The target, a YHS domain protein from Bacteroidota: MRKLIFKLMLLYASFLQAQTNQKNGVAIEGHDPVAYFTMNKAVRGSKQLQAKFEDATYYFATIDNKRLFEENPRKYIPQYGGYCAYGMSNGYKAPIEPEAFTIVDGKLYLNYNLEVRKEWQKERDERIKRADANWNKMHKK

The starting binder, an antibody Fv: VH: QVQLVQSGAEVKKPGASVKVSCKAFGYTFTDYFMHWVRQAPGQGLEWVGWIIPEEGSTRYAQKFQGRVTMTRDTSISTAYMELSRLRSDDTAVYYCARPIGSNIFVLDSWGQGTMVTVSS VL: DIQMTQSPSSVSASVGDRVTIACQASQYISSLLNWYQQRPGKAPQLLIYKASNLHSGVPSRFSGSGSGTDFTLTINSLQPEDFATYYCQQERLFTLTFGGGTKLEIK

This is the structural model for those sequences.
Amino acid sequence: MRKLIFKLMLLYASFLQAQTNQKNGVAIEGHDPVAYFTMNKAVRGSKQLQAKFEDATYYFATIDNKRLFEENPRKYIPQYGGYCAYGMSNGYKAPIEPEAFTIVDGKLYLNYNLEVRKEWQKERDERIKRADANWNKMHKK
Amino acid sequence: QVQLVQSGAEVKKPGASVKVSCKAFGYTFTDYFMHWVRQAPGQGLEWVGWIIPEEGSTRYAQKFQGRVTMTRDTSISTAYMELSRLRSDDTAVYYCARPIGSNIFVLDSWGQGTMVTVSS
Amino acid sequence: DIQMTQSPSSVSASVGDRVTIACQASQYISSLLNWYQQRPGKAPQLLIYKASNLHSGVPSRFSGSGSGTDFTLTINSLQPEDFATYYCQQERLFTLTFGGGTKLEIK
């Protein structure tokens, strides 16, 4: 009885925590979330330099980046669980390319590809506002 | 191996509705978008819309807005397309198609097609 | 909406010939253009994605080129199985548009 209840709680918790865009448990296709801020580019991380945060694992290009992330993960994780910001402004979860990124007011936004990012930039403030609302509604605060 | 198996041919009268099914095999149904594309006899391909099976969100081509509904049942890995208020020019083969990997618009795997004939 | 214009609408050729098929978008679509082959009575099959990338299992006699608005599918040394209809398709901004198709017939 306790084992079954515990298993059901783990399934329920896992279902609730499956909010991060990931492949085999790894966010951002293994790209370093800190490098976006420190180097202004998509940088592939290493399996040997990783940290888990919430429901996903993040890879890092350097030990310093791993340390920075561990001190304040929320500063570096992408908005909308790492799903496409344009897609989220339209109310759906879409995949991303790591190179299609933008930092706005200290926050990392990812897009499906460079063409979608270009379109997203045209109405950026309004699309962020809509995506924030849609994301909050999907994950009810 | 990825396989999409569609329901059988349908004959309908004008004004009726049709619901075509597409059952997915060989992959995780909720990990990929599902598209519907139709082809009238002797004509080209026409995109109808897509659905995200995991969440149920849809987008339809403008031409079909208000007449098409796409749904899914994730428990049986099946997508559906329902077209209402049928007319003779809706006579076509209707395909479901799954995209390649993380690219959601490169249609890699196609169902065998479902012929829908609309006649008096 | 982005309109896709294919030309020619049909072409007659012989086995061993080289054929080119054009696709023009009504506005800039970068390299977001895919090509499909459809044999009579069959579902379409992916040939080329993102203008020039050959899909797995597609023979090397197929190639694609172009960006922006003008795209070309080239088939070198036609084989009997290549007599089919070919479609281009754009993938910009979460919508899809197919070209009208080009029917490749045996001469």

The site consisted of target loops carrying Tyr92, Lys93, Pro95 and Tyr112, together with a helix carrying Glu115, Val116 and Glu119. The antibody's heavy chain lay against the loops, while its light chain covered the helix and reached across to the tyrosines.

All structures and binding effects here are computed predictions, not experimental measurements. Antibody residues are labelled heavy or light and numbered sequentially along each chain; unlabelled residues belong to the target. Each mutant was made from, and compared with, the incumbent, meaning the best design so far.

## Mutant 1: light Tyr28Asn + Leu32Ser

In CDR-L1, light Tyr28 grazed Glu115 and light Leu32 packed against it. Making both smaller and polar was predicted to impair binding severely. No reliable pose emerged. The lost packing surface may have mattered, but the two changes could not be separated.

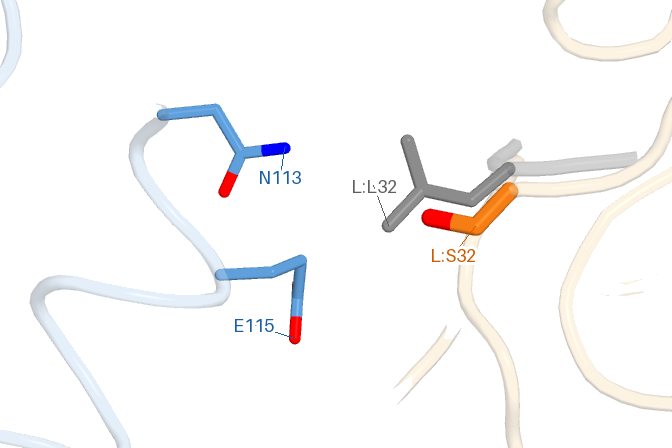
Light Leu32Ser, overlaid on the incumbent's pose near Asn113 and Glu115, with the old side chain gray, the new one orange and target residues blue. Dashes in these pictures mark polar contacts in a single prediction; the text goes by what most predictions agree on, which may be fewer bonds.

## Mutant 2: heavy Arg59Asn

Heavy Arg59, in CDR-H2, only brushed Asn90 and Tyr92. Computed binding went up with asparagine, and this mutant became the incumbent. The new residue made no lasting target contact, so the benefit may have come from removing a long, charged side chain that contributed little.

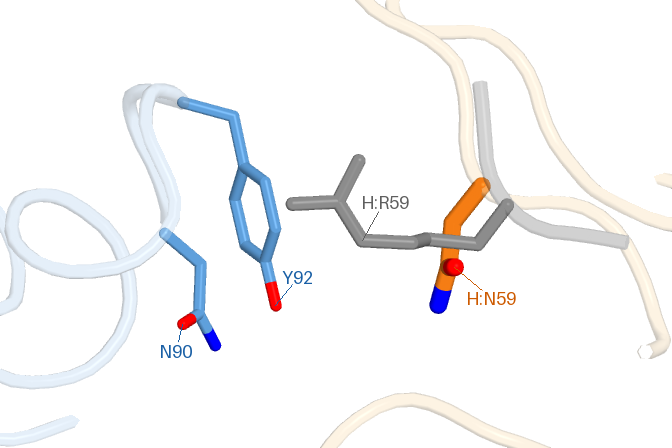
Heavy Arg59Asn beside target Asn90 and Tyr92.

## Mutant 3: heavy Phe33Tyr + Glu55Arg

Heavy Phe33, in CDR-H1, rested on Pro95, while heavy Glu55, in CDR-H2, lay against Lys93 and hydrogen-bonded to its backbone. The mutant was predicted to bind far more weakly and could not be placed with confidence. Arginine may have repelled Lys93, although the added tyrosine hydroxyl could also have been responsible.

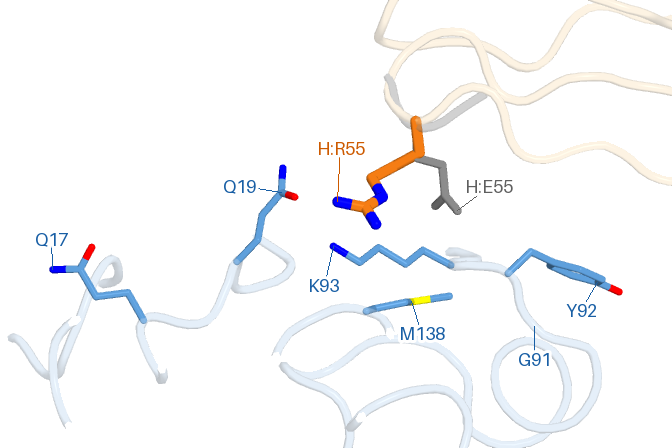
Heavy Glu55Arg with target residues including Tyr92 and Lys93.

## Mutant 4: heavy Phe33Trp

This change enlarged the ring of heavy Phe33, whose packing partner was Pro95. It was predicted to boost binding and was carried forward. Tryptophan kept Pro95 and added Tyr92 and Ala94, suggesting that its broader face covered this loop more fully.

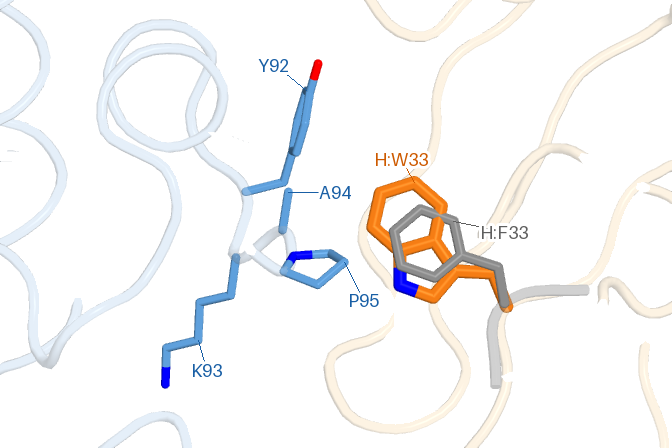
Heavy Phe33Trp with target Tyr92, Lys93, Ala94 and Pro95.

## Mutant 5: heavy Glu55Tyr

Tyrosine replaced heavy Glu55, the hydrogen-bond partner of the Lys93 backbone. Computed binding hardly moved, and the incumbent stayed. The ring packed against Lys93 and its hydroxyl bonded to Tyr83, but the backbone bond disappeared and heavy Ile52 lost contact with Tyr92. Gains and losses probably cancelled.

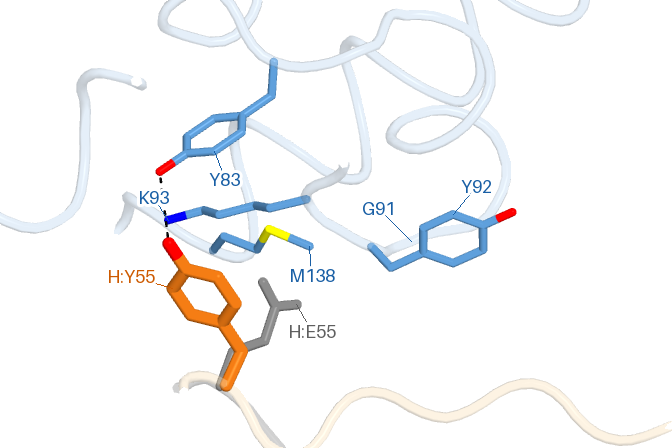
Heavy Glu55Tyr near target Tyr83, Tyr92 and Lys93.

## Mutant 6: heavy Ser102Arg + light Glu91Gly

Heavy Ser102, in CDR-H3, had no stable target contact, and light Glu91, in CDR-L3, just reached Tyr112. Together the changes were predicted to improve binding, and both were kept.

Heavy Arg102 formed a salt bridge with Glu29 and packed against it and Pro95. It also hydrogen-bonded to the Ile96 backbone, while its own backbone bonded to Tyr112. Light Gly91 made no persistent contact. Arginine's reach and charge plausibly suited this acidic patch, but neither change was tested alone.

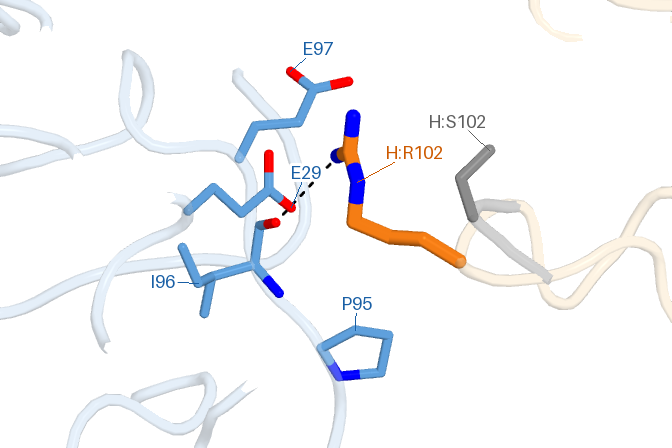
Heavy Ser102Arg with target Glu29, Pro95, Ile96 and Glu97.

## Mutant 7: heavy Ile104Val

Heavy Ile104, in CDR-H3, sat against Pro95 and Tyr112, its backbone hydrogen-bonded to the latter. Valine was predicted to bind about equally well and was not adopted. All those contacts survived, so isoleucine's extra carbon appeared dispensable.

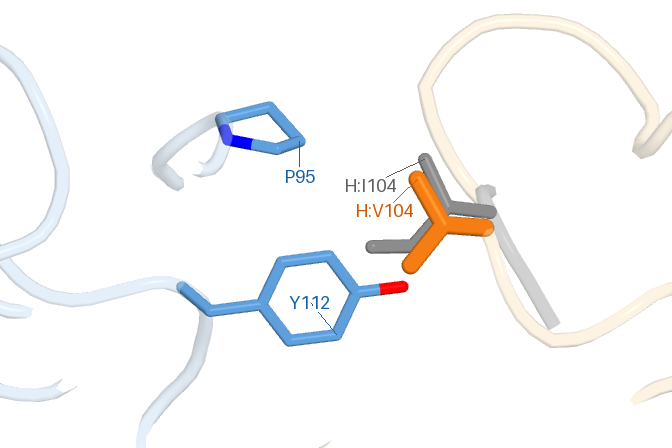
Heavy Ile104Val beside target Pro95 and Tyr112.

## Mutant 8: light Tyr28Arg

Light Tyr28 lay at the fringe of Glu115. Arginine left computed binding essentially level, and the incumbent stood. Despite its complementary charge, it found no steady partner. Light Arg92 gained packing against Glu115, while light Ser30 and light Leu32 lost theirs.

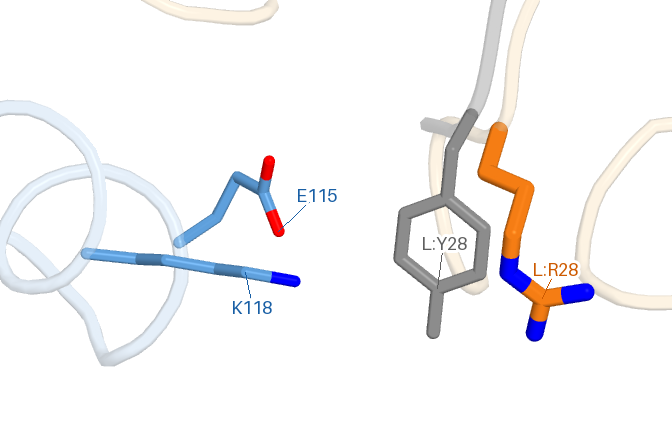
Light Tyr28Arg near target Glu115 and Lys118.

## Mutant 9: heavy Ile104Val + Phe105Leu

Both original CDR-H3 residues pressed against Tyr112, and heavy Ile104 also met Pro95. The double mutant was predicted to bind more tightly and became the incumbent. Valine preserved its position's contacts, whereas leucine only skimmed Tyr112. Since valine alone had been neutral, leucine was implicated, by itself or in combination. The contacts did not explain the gain.

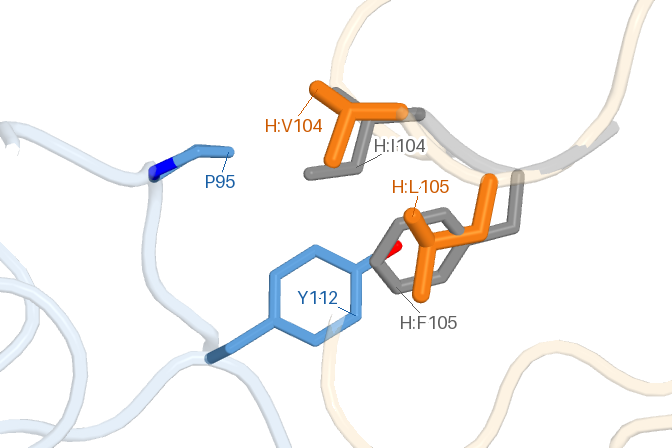
Heavy Ile104Val + Phe105Leu with target Pro95 and Tyr112.

## Mutant 10: light Arg92Val

Light Arg92, in CDR-L3, formed salt bridges with Glu115 and Glu119 but also sat near the positive Lys122. Valine made little difference to predicted binding and was not retained. It held no steady contact, so perhaps repulsion and the cost of shedding water had offset much of the bridges' value.

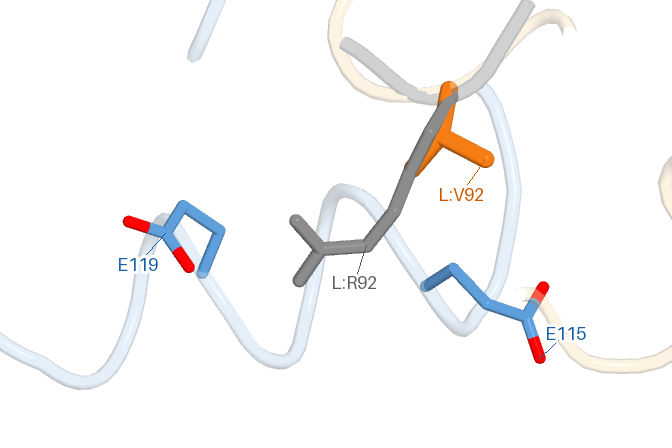
Light Arg92Val near target Glu115 and Glu119.

## Mutant 11: heavy Glu54Asp

Heavy Glu54, in CDR-H2, made glancing contact with Lys93. With the shorter aspartate, computed binding was about the same, leaving the incumbent in place. The contact faded, but had probably been worth little.

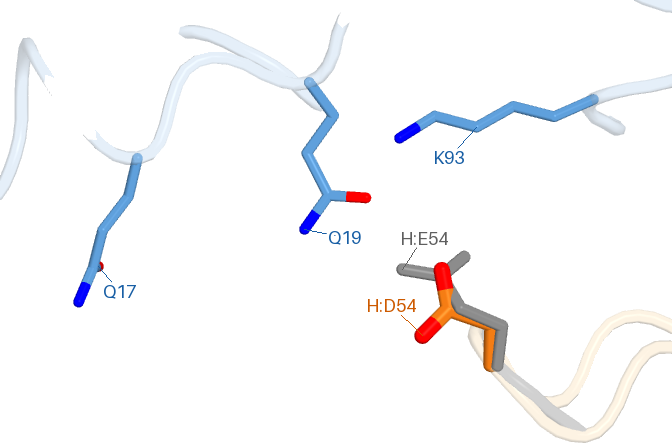
Heavy Glu54Asp with target Gln17, Gln19 and Lys93.

## Mutant 12: heavy Glu55Phe

Phenylalanine removed the carboxylate through which heavy Glu55 bonded to the Lys93 backbone. It was predicted neither to improve nor to impair binding appreciably, and glutamate stayed. The ring packed against Tyr83 and Lys93, while heavy Trp33 and heavy Ile52 lost Tyr92, apparently another even trade.

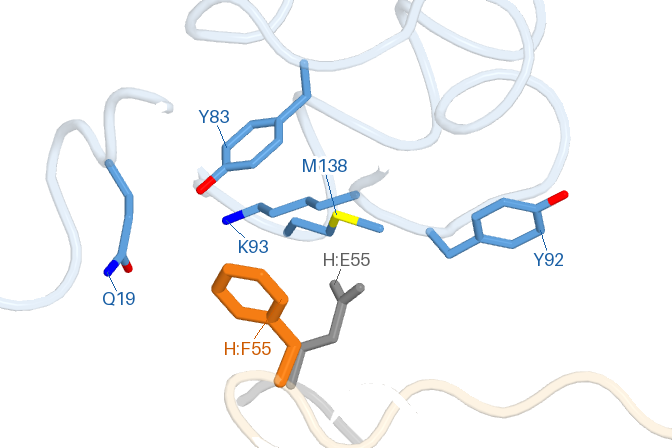
Heavy Glu55Phe near target Tyr83, Tyr92 and Lys93.

## Mutant 13: heavy Glu55Tyr + light Phe94Leu

Heavy Glu55 held Lys93, and light Phe94, in CDR-L3, nestled among Cys84, Tyr86, Tyr92, Ala94, Tyr112 and Val116. Computed binding went down sharply.

Leucine reached only the tyrosines. Heavy Tyr55 still packed against and hydrogen-bonded to Lys93, while heavy Arg102 lost a salt bridge to Glu97. Because heavy Glu55Tyr had been neutral in an earlier incumbent, the likelier cause was leucine underfilling this hydrophobic pocket.

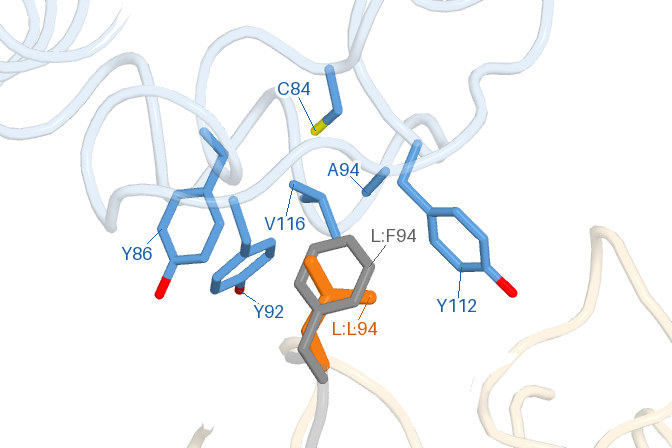
Light Phe94Leu among target Cys84, Tyr86, Tyr92, Ala94, Tyr112 and Val116.

## Mutant 14: light Tyr28Arg

In the current incumbent, light Tyr28 packed more fully against Glu115. Arginine again had no clear effect on predicted binding and was set aside. It made no lasting contact, and light Arg92 gained packing against Glu115 as light Ser30 lost it, suggesting an adaptable edge.

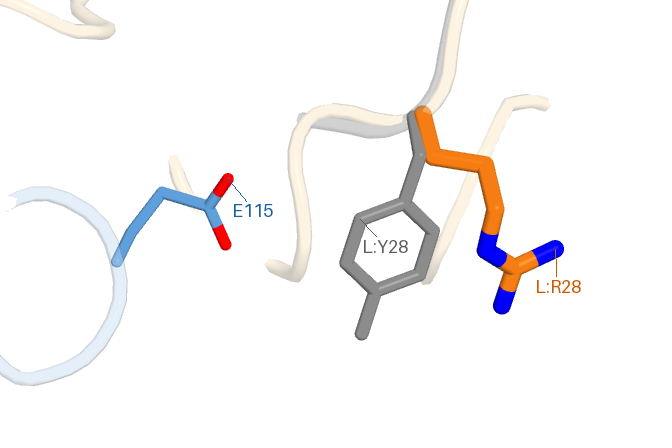
Light Tyr28Arg beside target Glu115.

## Mutant 15: heavy Glu55Val + light Arg92His

Heavy Glu55 bonded to the Lys93 backbone, and light Arg92 paired with Glu115 and Glu119. Replacing both was predicted to diminish binding. Valine had no stable contact, and histidine merely grazed Glu115. Each position had tolerated other single changes, so the cost may have come from losing both sets of contacts without compensating aromatic packing.

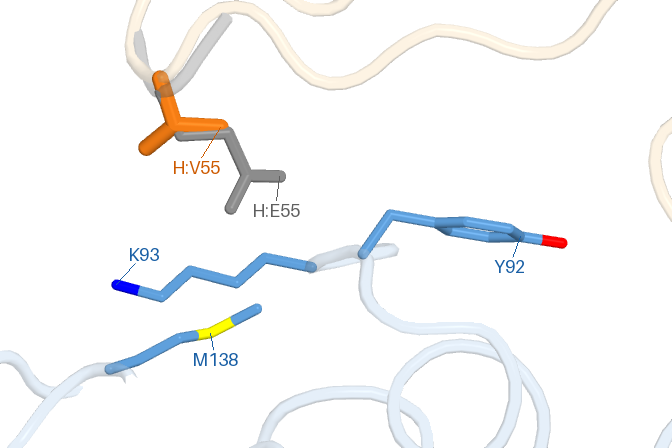
Heavy Glu55Val with target Tyr92, Lys93 and Met138.

## Mutant 16: heavy Leu105Ile + light Arg92Asn

Heavy Leu105 lightly touched Tyr112, while light Arg92 bridged the helix glutamates. This mutant was predicted to bind more weakly. Isoleucine still brushed Tyr112, and asparagine scarcely reached Glu115. Light Leu93 gained Tyr86, but light Phe94 lost Cys84. Since the salt bridges had been expendable in mutant 10, altered packing may have contributed, though neither change was isolated.

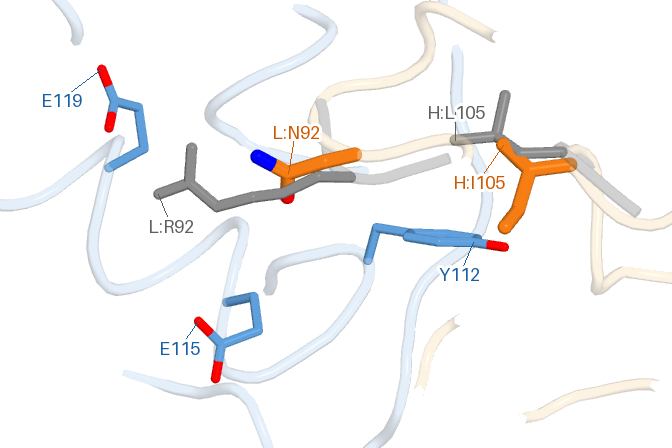
Light Arg92Asn + heavy Leu105Ile with target Tyr112, Glu115 and Glu119.

## Mutant 17: heavy Glu55Thr + light Phe94Val

Short, branched residues replaced heavy Glu55, at Lys93, and light Phe94, in the tyrosine-lined pocket. The pair was predicted to diminish binding greatly, and no dependable pose was found. An underfilled pocket would fit with mutant 13, although threonine may have added to the loss.

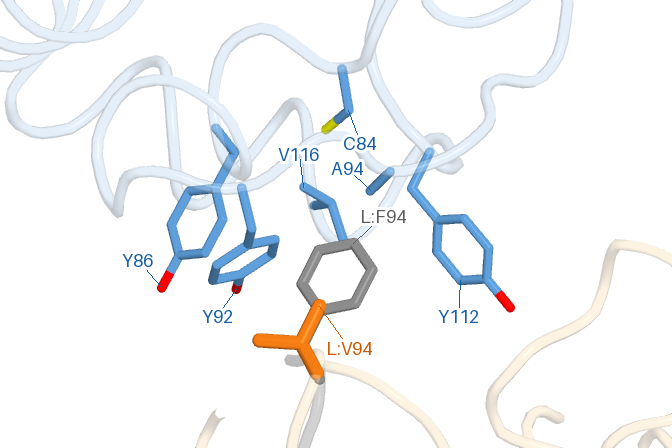
Light Phe94Val, overlaid on the incumbent's pose, with target residues including Tyr86, Tyr92 and Tyr112.

## What the predictions favored

The best design was mutant 9: VH: QVQLVQSGAEVKKPGASVKVSCKAFGYTFTDYWMHWVRQAPGQGLEWVGWIIPEEGSTNYAQKFQGRVTMTRDTSISTAYMELSRLRSDDTAVYYCARPIGRNVLVLDSWGQGTMVTVSS VL: DIQMTQSPSSVSASVGDRVTIACQASQYISSLLNWYQQRPGKAPQLLIYKASNLHSGVPSRFSGSGSGTDFTLTINSLQPEDFATYYCQQGRLFTLTFGGGTKLEIK

It carried heavy Phe33Trp + Arg59Asn + Ser102Arg + Ile104Val + Phe105Leu and light Glu91Gly. It was predicted to bind far more tightly than the start, through a confidently modelled interface.

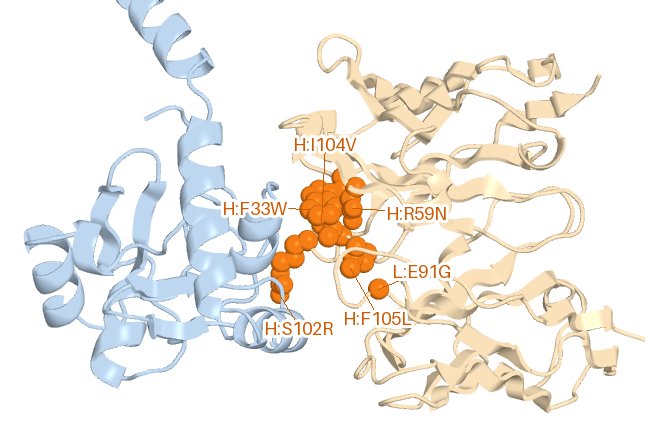
The final complex, with the target pale blue, the binder pale orange and side chains that differ from the start as orange spheres.

The predictions favored large aromatics at the centre: light Phe94 in the tyrosine-lined pocket and heavy Trp33 across Tyr92, Ala94 and Pro95, with heavy Trp50 and heavy Ile52 also against Tyr92. In CDR-H3, they favored heavy Arg102 facing Glu29 and Glu97, introduced together with light Gly91. Valine or isoleucine suited heavy 104, and leucine was preferred at heavy 105 alongside the valine. Asparagine outranked arginine at heavy 59.

The edges were more forgiving. Heavy 55 accepted glutamate or an aromatic ring against Lys93, and single changes at heavy 54, light 28 and light 92 were neutral. The combinations to avoid, by these predictions, were those that shrank light Phe94, made light 28 and 32 both small and polar, paired heavy Arg55 with heavy Tyr33, or replaced light Arg92 while also changing heavy 55 or 105.